# Designing a minibinder for flagellar assembly factor FliW

How do you grip a surface where oily side chains sit among acidic ones? Burying hydrocarbon is generally favorable, but pulling water away from a carboxylate is costly unless another partner replaces it. This site on flagellar assembly factor FliW poses that problem to an 80-residue minibinder.

Target sequence: MVAMPAIPAIELVQPLPGFPDRRQFALVQLDEDGVLCQLQSLEDPELRFLVMSPVPFFPDYAPEVADDVVEDLRITSPDDVVVLLVLNAGESLATTTANLMAPVVVNTSTLRARQVILDDPALPLAAPLVA

Starting binder sequence: HNYGNFKGMTEEEIEKLIEEIIREIRKILKETGLAEPQRRMAERFLAGISGFREDDPIKAELLPDGRLRVYSAETYRRLQ

Predicted complex (target, then binder):
Amino acid sequence: MVAMPAIPAIELVQPLPGFPDRRQFALVQLDEDGVLCQLQSLEDPELRFLVMSPVPFFPDYAPEVADDVVEDLRITSPDDVVVLLVLNAGESLATTTANLMAPVVVNTSTLRARQVILDDPALPLAAPLVA
Amino acid sequence: HNYGNFKGMTEEEIEKLIEEIIREIRKILKETGLAEPQRRMAERFLAGISGFREDDPIKAELLPDGRLRVYSAETYRRLQ
Repeated sequence: MVAMPAIPAIELVQPLPGFPDRRQFALVQLDEDGVLCQLQSLEDPELRFLVMSPVPFFPDYAPEVADDVVEDLRITSPDDVVVLLVLNAGESLATTTANLMAPVVVNTSTLRARQVILDDPALPLAAPLVA
Repeated sequence: HNYGNFKGMTEEEIEKLIEEIIREIRKILKETGLAEPQRRMAERFLAGISGFREDDPIKAELLPDGRLRVYSAETYRRLQ
């Protein structure tokens, strides 16, 4: 059995809506290729969110991260940015959606993160994972 | 118990959903040939190693006005 590497603690610089006192999260890999993760609160063991890389499901997704977010997360290089979509879990894959309007942006060097409302109003809040 | 984005689901239901999503991820990554690049990128991220490689499935660039844009590699290639 191979020991799992330590999972870094991510600080949300702004709390998620509805969860004002939850700022520290662990990102826990769920699939073998690191697409699907669980964003697990370190303050509340019952609080977790499914998040995922947009790559497999949304190949045309090209979010633009505003300069105030770049400053807030202390992003100094594009090489340090990860974008994760928050899933809206349905009863099945067929009813599960992703929020393309409000991804979680992570700076991998500072471990600061923020759910960001993008400035493209045409982006869907609930894009189906499967057509 | 599971508040986040698991609206009223039991742990068993959540685990079944996760398995369905993982199967679909695996299918798509196999069809697109992106499994190994994605895994390498995720391993670097989880190990705290920054930096993009040429074969990463995601690219990012700093725009002239100070914004960042993040793309899939497919979208980036189309924009070249």

Every structure and outcome here is computed, and none is measured in an assay. Each trial edits the binder and is compared with the parent sequence, the best design so far. Edits carry forward only when they improve on it.

## Trial 1: I25->R/R39->N

Problem: Is there any binding penalty from I25->R/R39->N?

Solution: Yes, a large predicted penalty. In the parent sequence, I25 in helix 1 rests against target V35 and F57, while R39 in helix 2 forms a salt bridge with target D33. The edited binder cannot be placed reliably. Putting a charge among nonpolar groups could be responsible, as could removing the ion pair.

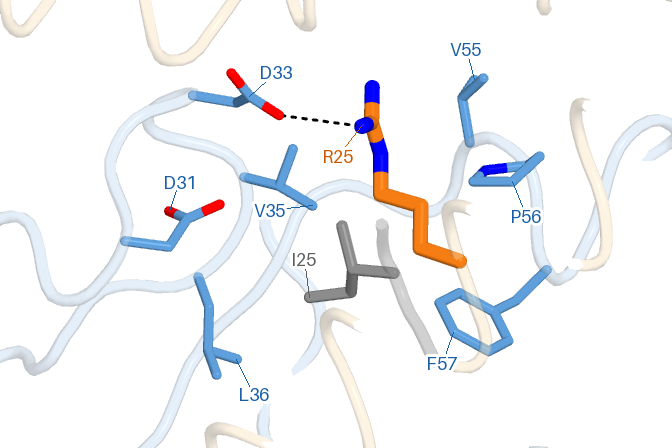
Binder I25->R, with the old side chain gray, the new one orange and target residues, including V35 and F57, blue. The close-ups each come from a single predicted structure, whose polar contacts are dashed; the text counts only contacts that most of the models share.

## Trial 2: I22->Q

Problem: How does I22->Q affect affinity for the target?

Solution: Predicted affinity decreases. Both side chains at this helix 1 position touch target D31, and glutamine adds a hydrogen bond to the backbone of target L30. That bond may not repay the cost of taking the amide out of water.

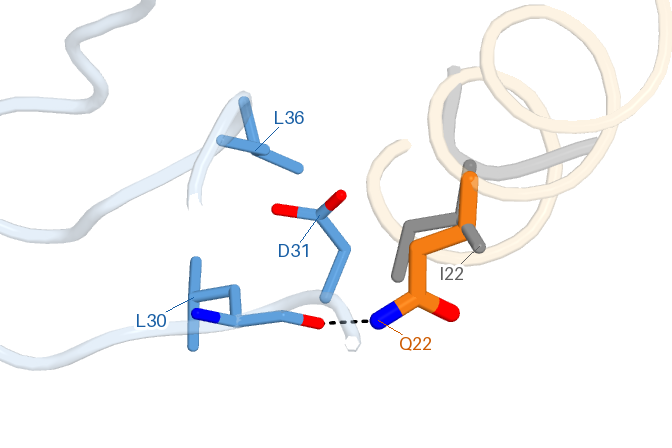
Binder I22->Q beside target L30, D31 and L36.

## Trial 3: L46->N/R78->K

Problem: What is the expected binding outcome of L46->N/R78->K?

Solution: Binding is expected to stay about the same. In helix 2, asparagine replaces leucine's packing against target Q29 with a hydrogen bond. In helix 3, lysine gives up arginine's salt bridge to target D60. Either both changes matter little or they offset each other.

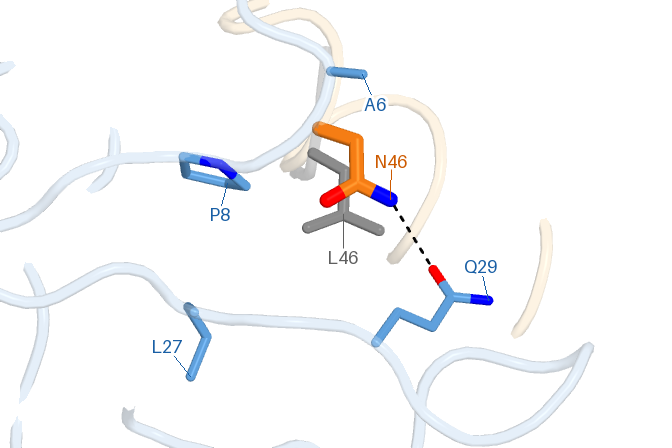
Binder L46->N near target P8, L27 and Q29.

## Trial 4: E11->N/R69->F

Problem: Suppose E11->N/R69->F were present. Would this be a poorer binder?

Solution: No, it is predicted to be about as good. Binder N11 in helix 1 holds target R48 through a hydrogen bond in place of a salt bridge, and binder F69 in strand 2 loses the ion pair with target E64. The binder shifts, gaining contact with target L111 while giving up others, including packing against target V55 and P78.

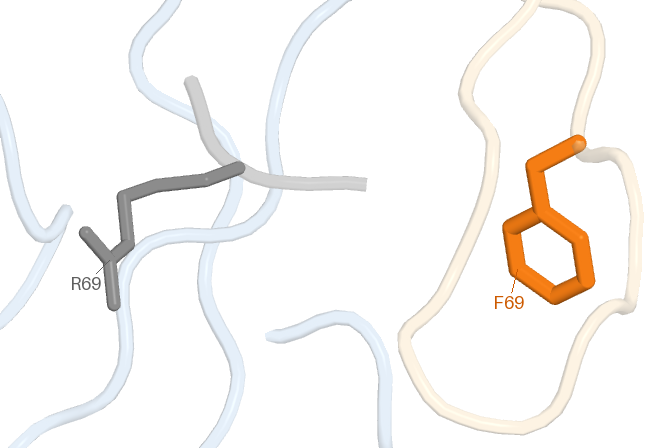
Binder R69->F, with the old binder overlaid on the new pose and no target residue near enough to draw.

## Trial 5: G4->S

Problem: Does G4->S carry a binding penalty?

Solution: None is predicted, and no bonus either. This loop glycine only grazes the target, and serine likewise just brushes target R48. Binder L62 gains contact with target P78, to no evident benefit.

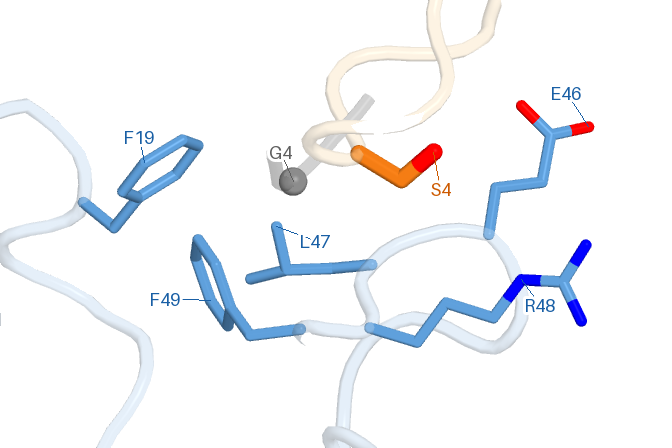
Binder G4->S near target F19, L47, R48 and F49.

## Trial 6: S50->E

Problem: What does S50->E do to affinity?

Solution: It has no discernible effect on computed affinity. The loop serine hydrogen-bonds to target D80, whereas glutamate, which shares that aspartate's charge, finds no lasting partner. Binder I25 picks up target M52. The hydrogen bond appears dispensable.

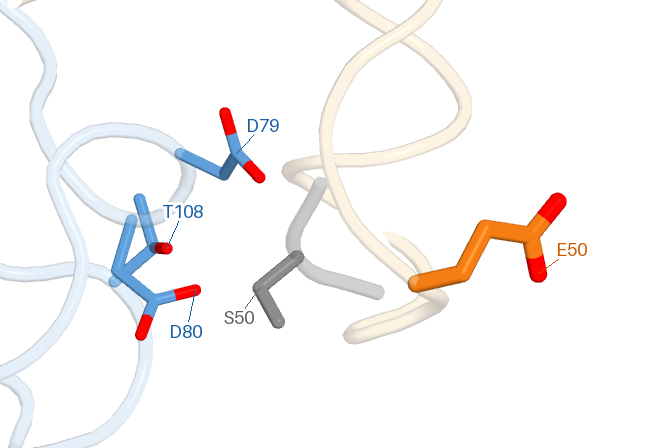
Binder S50->E beside target D79, D80 and T108.

## Trial 7: A60->S

Problem: What should we expect from A60->S?

Solution: The prediction is essentially unchanged binding. Serine in strand 1 keeps alanine's contact with target P78 and adds a hydrogen bond to its backbone. A hydroxyl also bonds well with water, so the exchange may be roughly even.

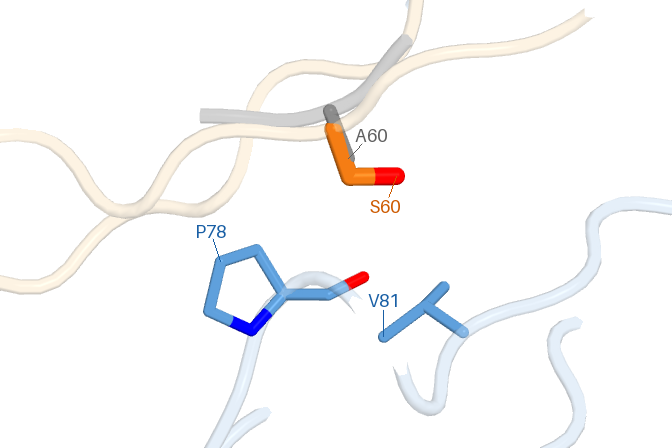
Binder A60->S with target P78 and V81.

## Trial 8: F45->V

Problem: Would the binder be poorer with F45->V?

Solution: No, it is modelled as about equally good. From helix 2, phenylalanine reaches target L27, V82, V106 and T108. Of these, the smaller valine keeps only V82. Contacts gained elsewhere, with target P78 and V65, may compensate, or the ring may contribute less than its reach suggests.

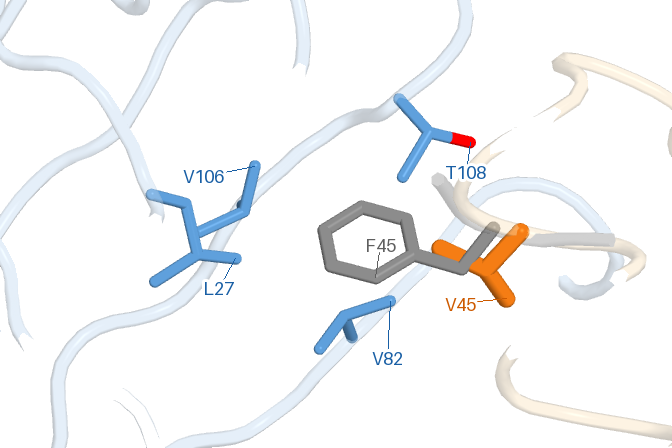
Binder F45->V among target L27, V82, V106 and T108.

## Trial 9: L68->F

Problem: Any binding penalty from L68->F?

Solution: Neither a penalty nor a bonus is predicted. Leucine in strand 2 lies against target P78 and V81, while phenylalanine meets target V65, V70, I75 and V81. Both keep the backbone hydrogen bond to target V65. This nonpolar patch seems to accept either shape.

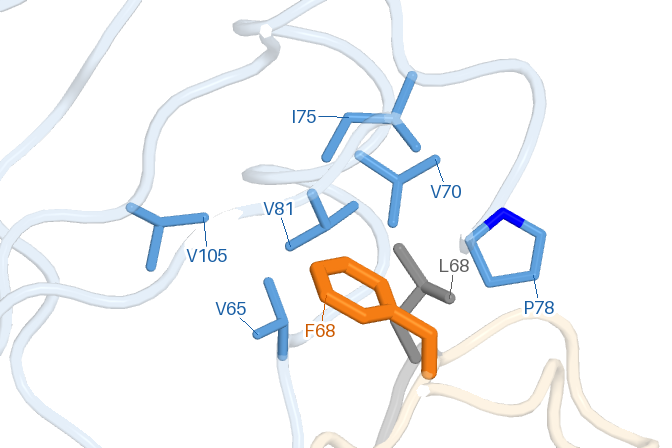
Binder L68->F among target V65, V70, I75, P78 and V81.

## Trial 10: I25->R/F45->S

Problem: How does affinity respond to I25->R/F45->S?

Solution: Predicted affinity falls sharply, and no dependable bound arrangement emerges. Both edits replace nonpolar side chains, one facing target V35 and F57, the other the patch around target L27 and V82. Arginine at binder position 25 also features in trial 1, making it the likelier cause, though it is not tested alone.

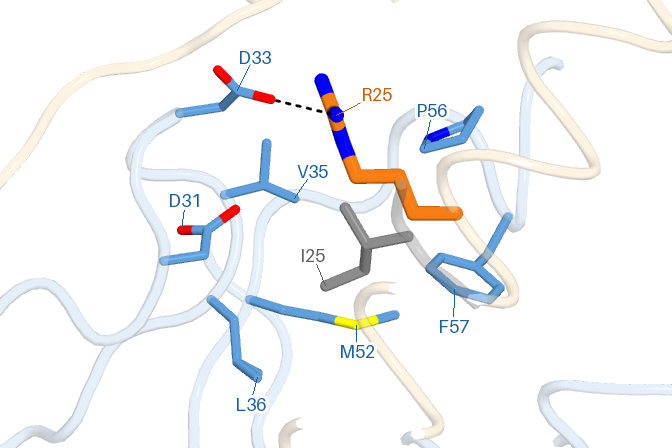
Binder I25->R near target V35, M52, P56 and F57.

## Trial 11: R26->K

Problem: What binding outcome is expected of R26->K?

Solution: Binding is predicted to diminish. Arginine in helix 1 pairs with target E32. Lysine forms salt bridges with target D31, E32 and D33 and touches target V35, while binder Q38 loses its hydrogen bond to the target D33 backbone. Lysine may disturb the fit of this acidic loop, but the contacts do not clearly explain the loss.

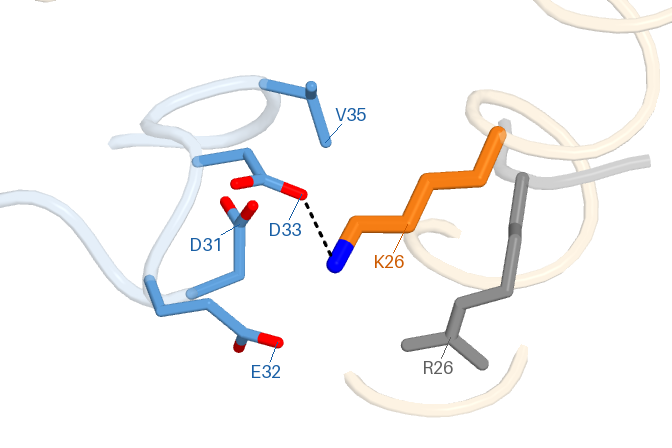
Binder R26->K beside target D31, E32, D33 and V35.

## Trial 12: L63->V

Problem: Suppose the binder carried L63->V. Would it bind less well?

Solution: No, predicted binding is much as before. The shorter side chain in strand 1 no longer settles against target E64, and binder T75 loses its hydrogen bond to the target P59 backbone. Neither contact appears essential.

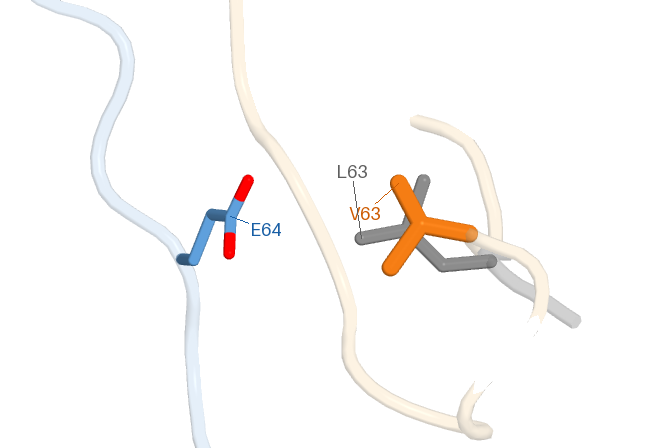
Binder L63->V near target E64.

## Trial 13: I22->K/F52->L

Problem: Is there a binding cost to I22->K/F52->L?

Solution: None; it is a predicted bonus, and both edits enter the parent sequence. Binder K22 keeps the contact with target D31, lies against target L30 and hydrogen-bonds to its backbone. Unlike glutamine, lysine brings a positive charge that may suit this acidic loop. Binder L52, in a loop, retains phenylalanine's contact with target D79 and adds a hydrogen bond between their backbones. This trial alone cannot divide the credit.

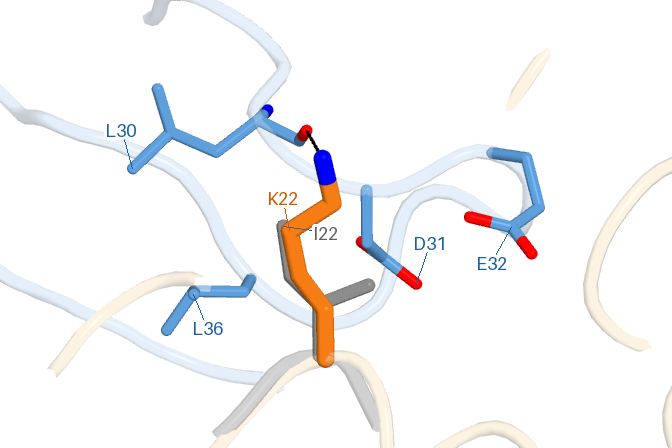
Binder I22->K beside target L30, D31 and E32.

## Trial 14: R26->Q

Problem: What is the effect of R26->Q on affinity?

Solution: Modelled affinity shows no discernible change. Glutamine gives up the salt bridge and only skims target E32, while binder I25 gains contact with target D31. A positive charge seems optional here, so the penalty in trial 11 probably reflects something particular to lysine.

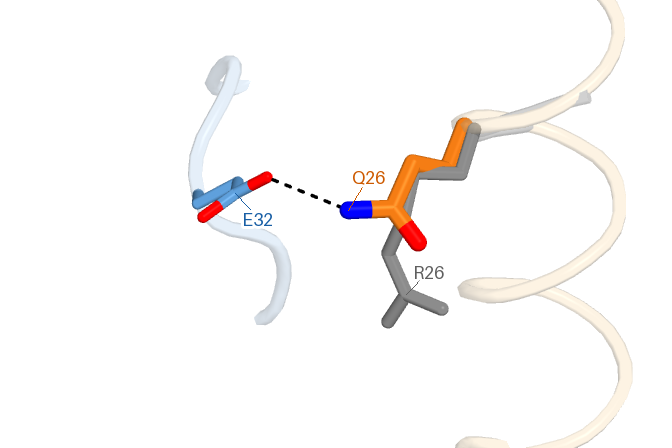
Binder R26->Q near target E32.

## Trial 15: S50->P/D65->N

Problem: What outcome should S50->P/D65->N have?

Solution: Improved binding is predicted, and both loop edits join the parent sequence. Proline loses the hydrogen bond to target D80 but stays against target T108 and S109. Binder residue 65 scarcely reaches the target in either form. Proline may stiffen its loop, and asparagine may ease repulsion from target E64 and D67, but neither effect is isolated.

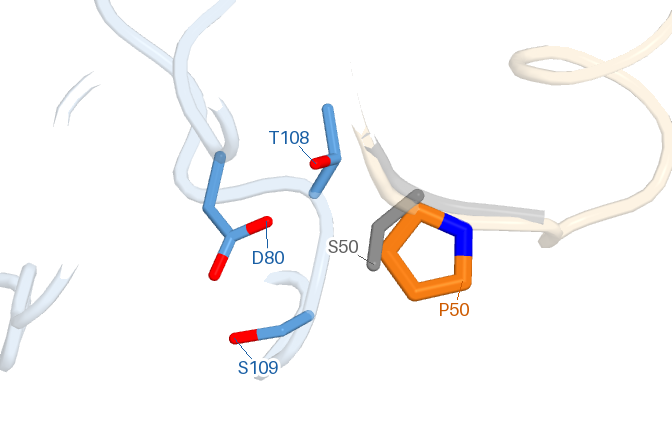
Binder S50->P with target D80, T108 and S109.

## Trial 16: L52->F

Problem: Would L52->F make this a poorer binder?

Solution: Yes, a far poorer one by prediction. Restoring phenylalanine adds contact with target P78 but removes the backbone hydrogen bond to target D79, and binder P50 leaves target T108. This isolates the value of leucine in the current parent sequence, where the bulkier ring may keep the loop from seating.

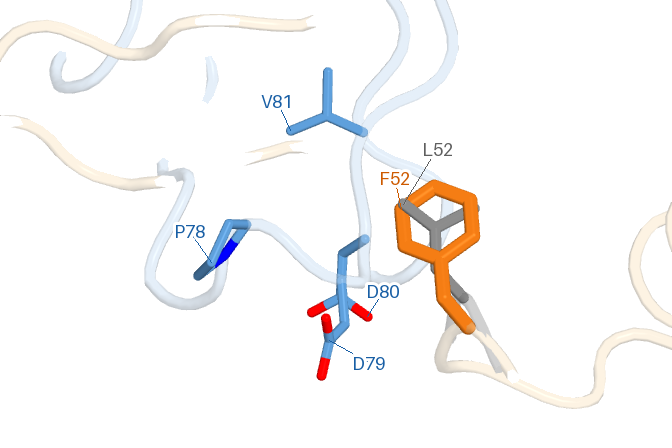
Binder L52->F beside target P78, D79 and D80.

## Trial 17: P50->H

Problem: Does binding pay a penalty for P50->H?

Solution: No penalty is computed, nor any bonus, so proline stays. Histidine keeps the contacts with target T108 and S109 and hydrogen-bonds to target D80. Proline's rigidity therefore seems not to be required.

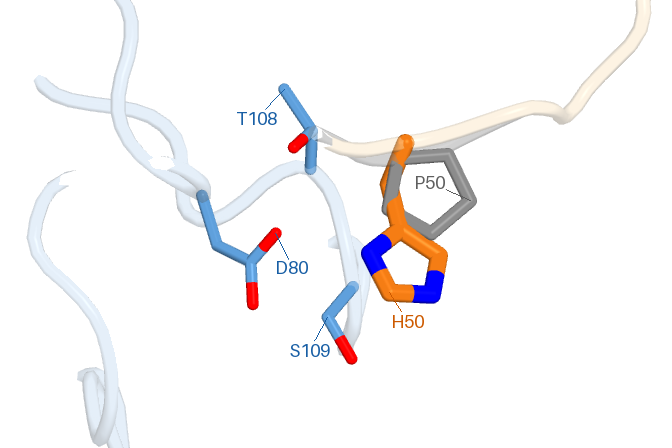
Binder P50->H with target D80, T108 and S109.

## Trial 18: Q38->F

Problem: How does Q38->F affect affinity?

Solution: Predicted affinity increases, and the edit enters the parent sequence. Glutamine in helix 2 hydrogen-bonds to the backbone of target D33 and G34. Phenylalanine gives up those bonds, still touches target D33 and V35, and extends to target S53, V55 and P56. Covering this largely nonpolar surface plausibly outweighs the lost bonds.

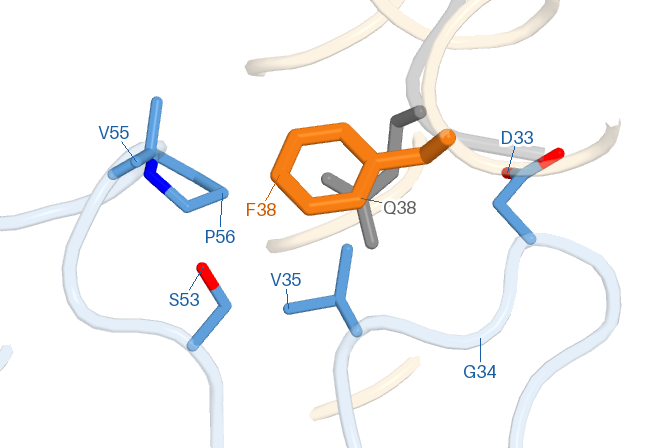
Binder Q38->F among target D33, V35, S53, V55 and P56.

## Trial 19: L68->S/R69->K

Problem: What is the expected binding outcome of L68->S/R69->K?

Solution: Binding is expected to diminish greatly. In strand 2, serine keeps the backbone hydrogen bond to target V65 but loses leucine's packing against target P78 and V81. Lysine preserves the salt bridge to target E64 but drops a hydrogen bond to the target A62 backbone. Since trial 4 tolerates losing binder R69, the missing leucine is the likelier cause, though the edits are not separated.

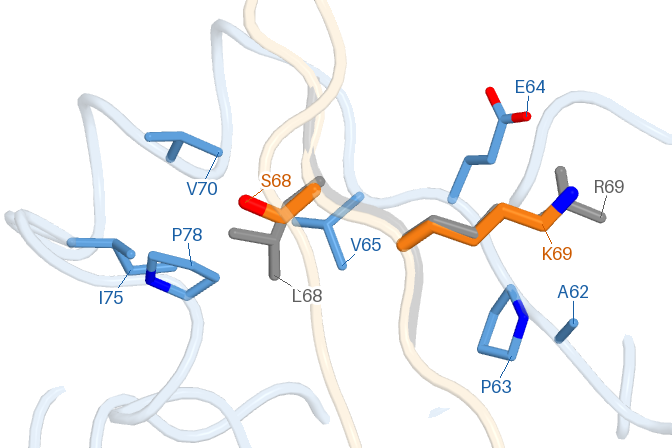
Binder L68->S/R69->K near target A62, E64, V65 and P78.

## The resulting design

The best design comes from trial 18 and carries I22->K/Q38->F/S50->P/F52->L/D65->N. It is predicted to bind far better than the start, with a confidently modelled interface.

Final binder sequence: HNYGNFKGMTEEEIEKLIEEIKREIRKILKETGLAEPFRRMAERFLAGIPGLREDDPIKAELLPNGRLRVYSAETYRRLQ

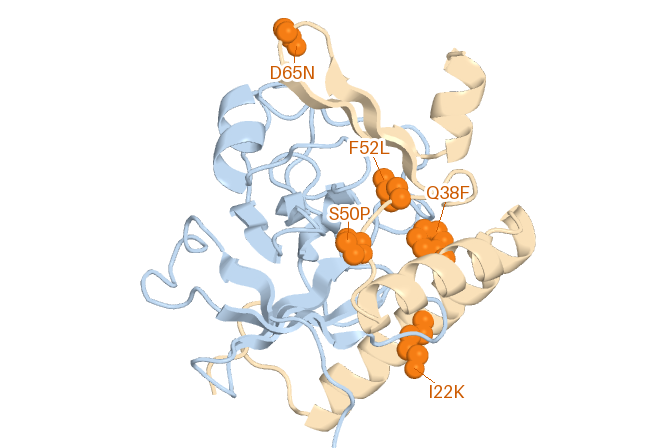
The whole final complex, with the target pale blue, the binder pale orange and side chains that differ from the start as orange spheres.

## What FliW wants from a binder

The predictions favor nonpolar side chains on the target's oily patches. Phenylalanine at binder position 38 covers target V35, V55 and P56. Paired edits suggest keeping binder I25 against target V35 and F57, and leucine or phenylalanine at binder position 68 against target V81.

The favored design also pairs backbones, joining binder L68 and V70 to target V65 and P63, and binder L52 to target D79. Near target acids it carries K22 and N65, though neither has individual proof of benefit. Proline and histidine serve about equally at binder position 50.

In the binder, the predictions argue against glutamine at 22, lysine at 26 and a return to phenylalanine at 52, and probably against arginine at 25 and serine at 68. They give little reason to add hydrogen bonds or salt bridges for their own sake.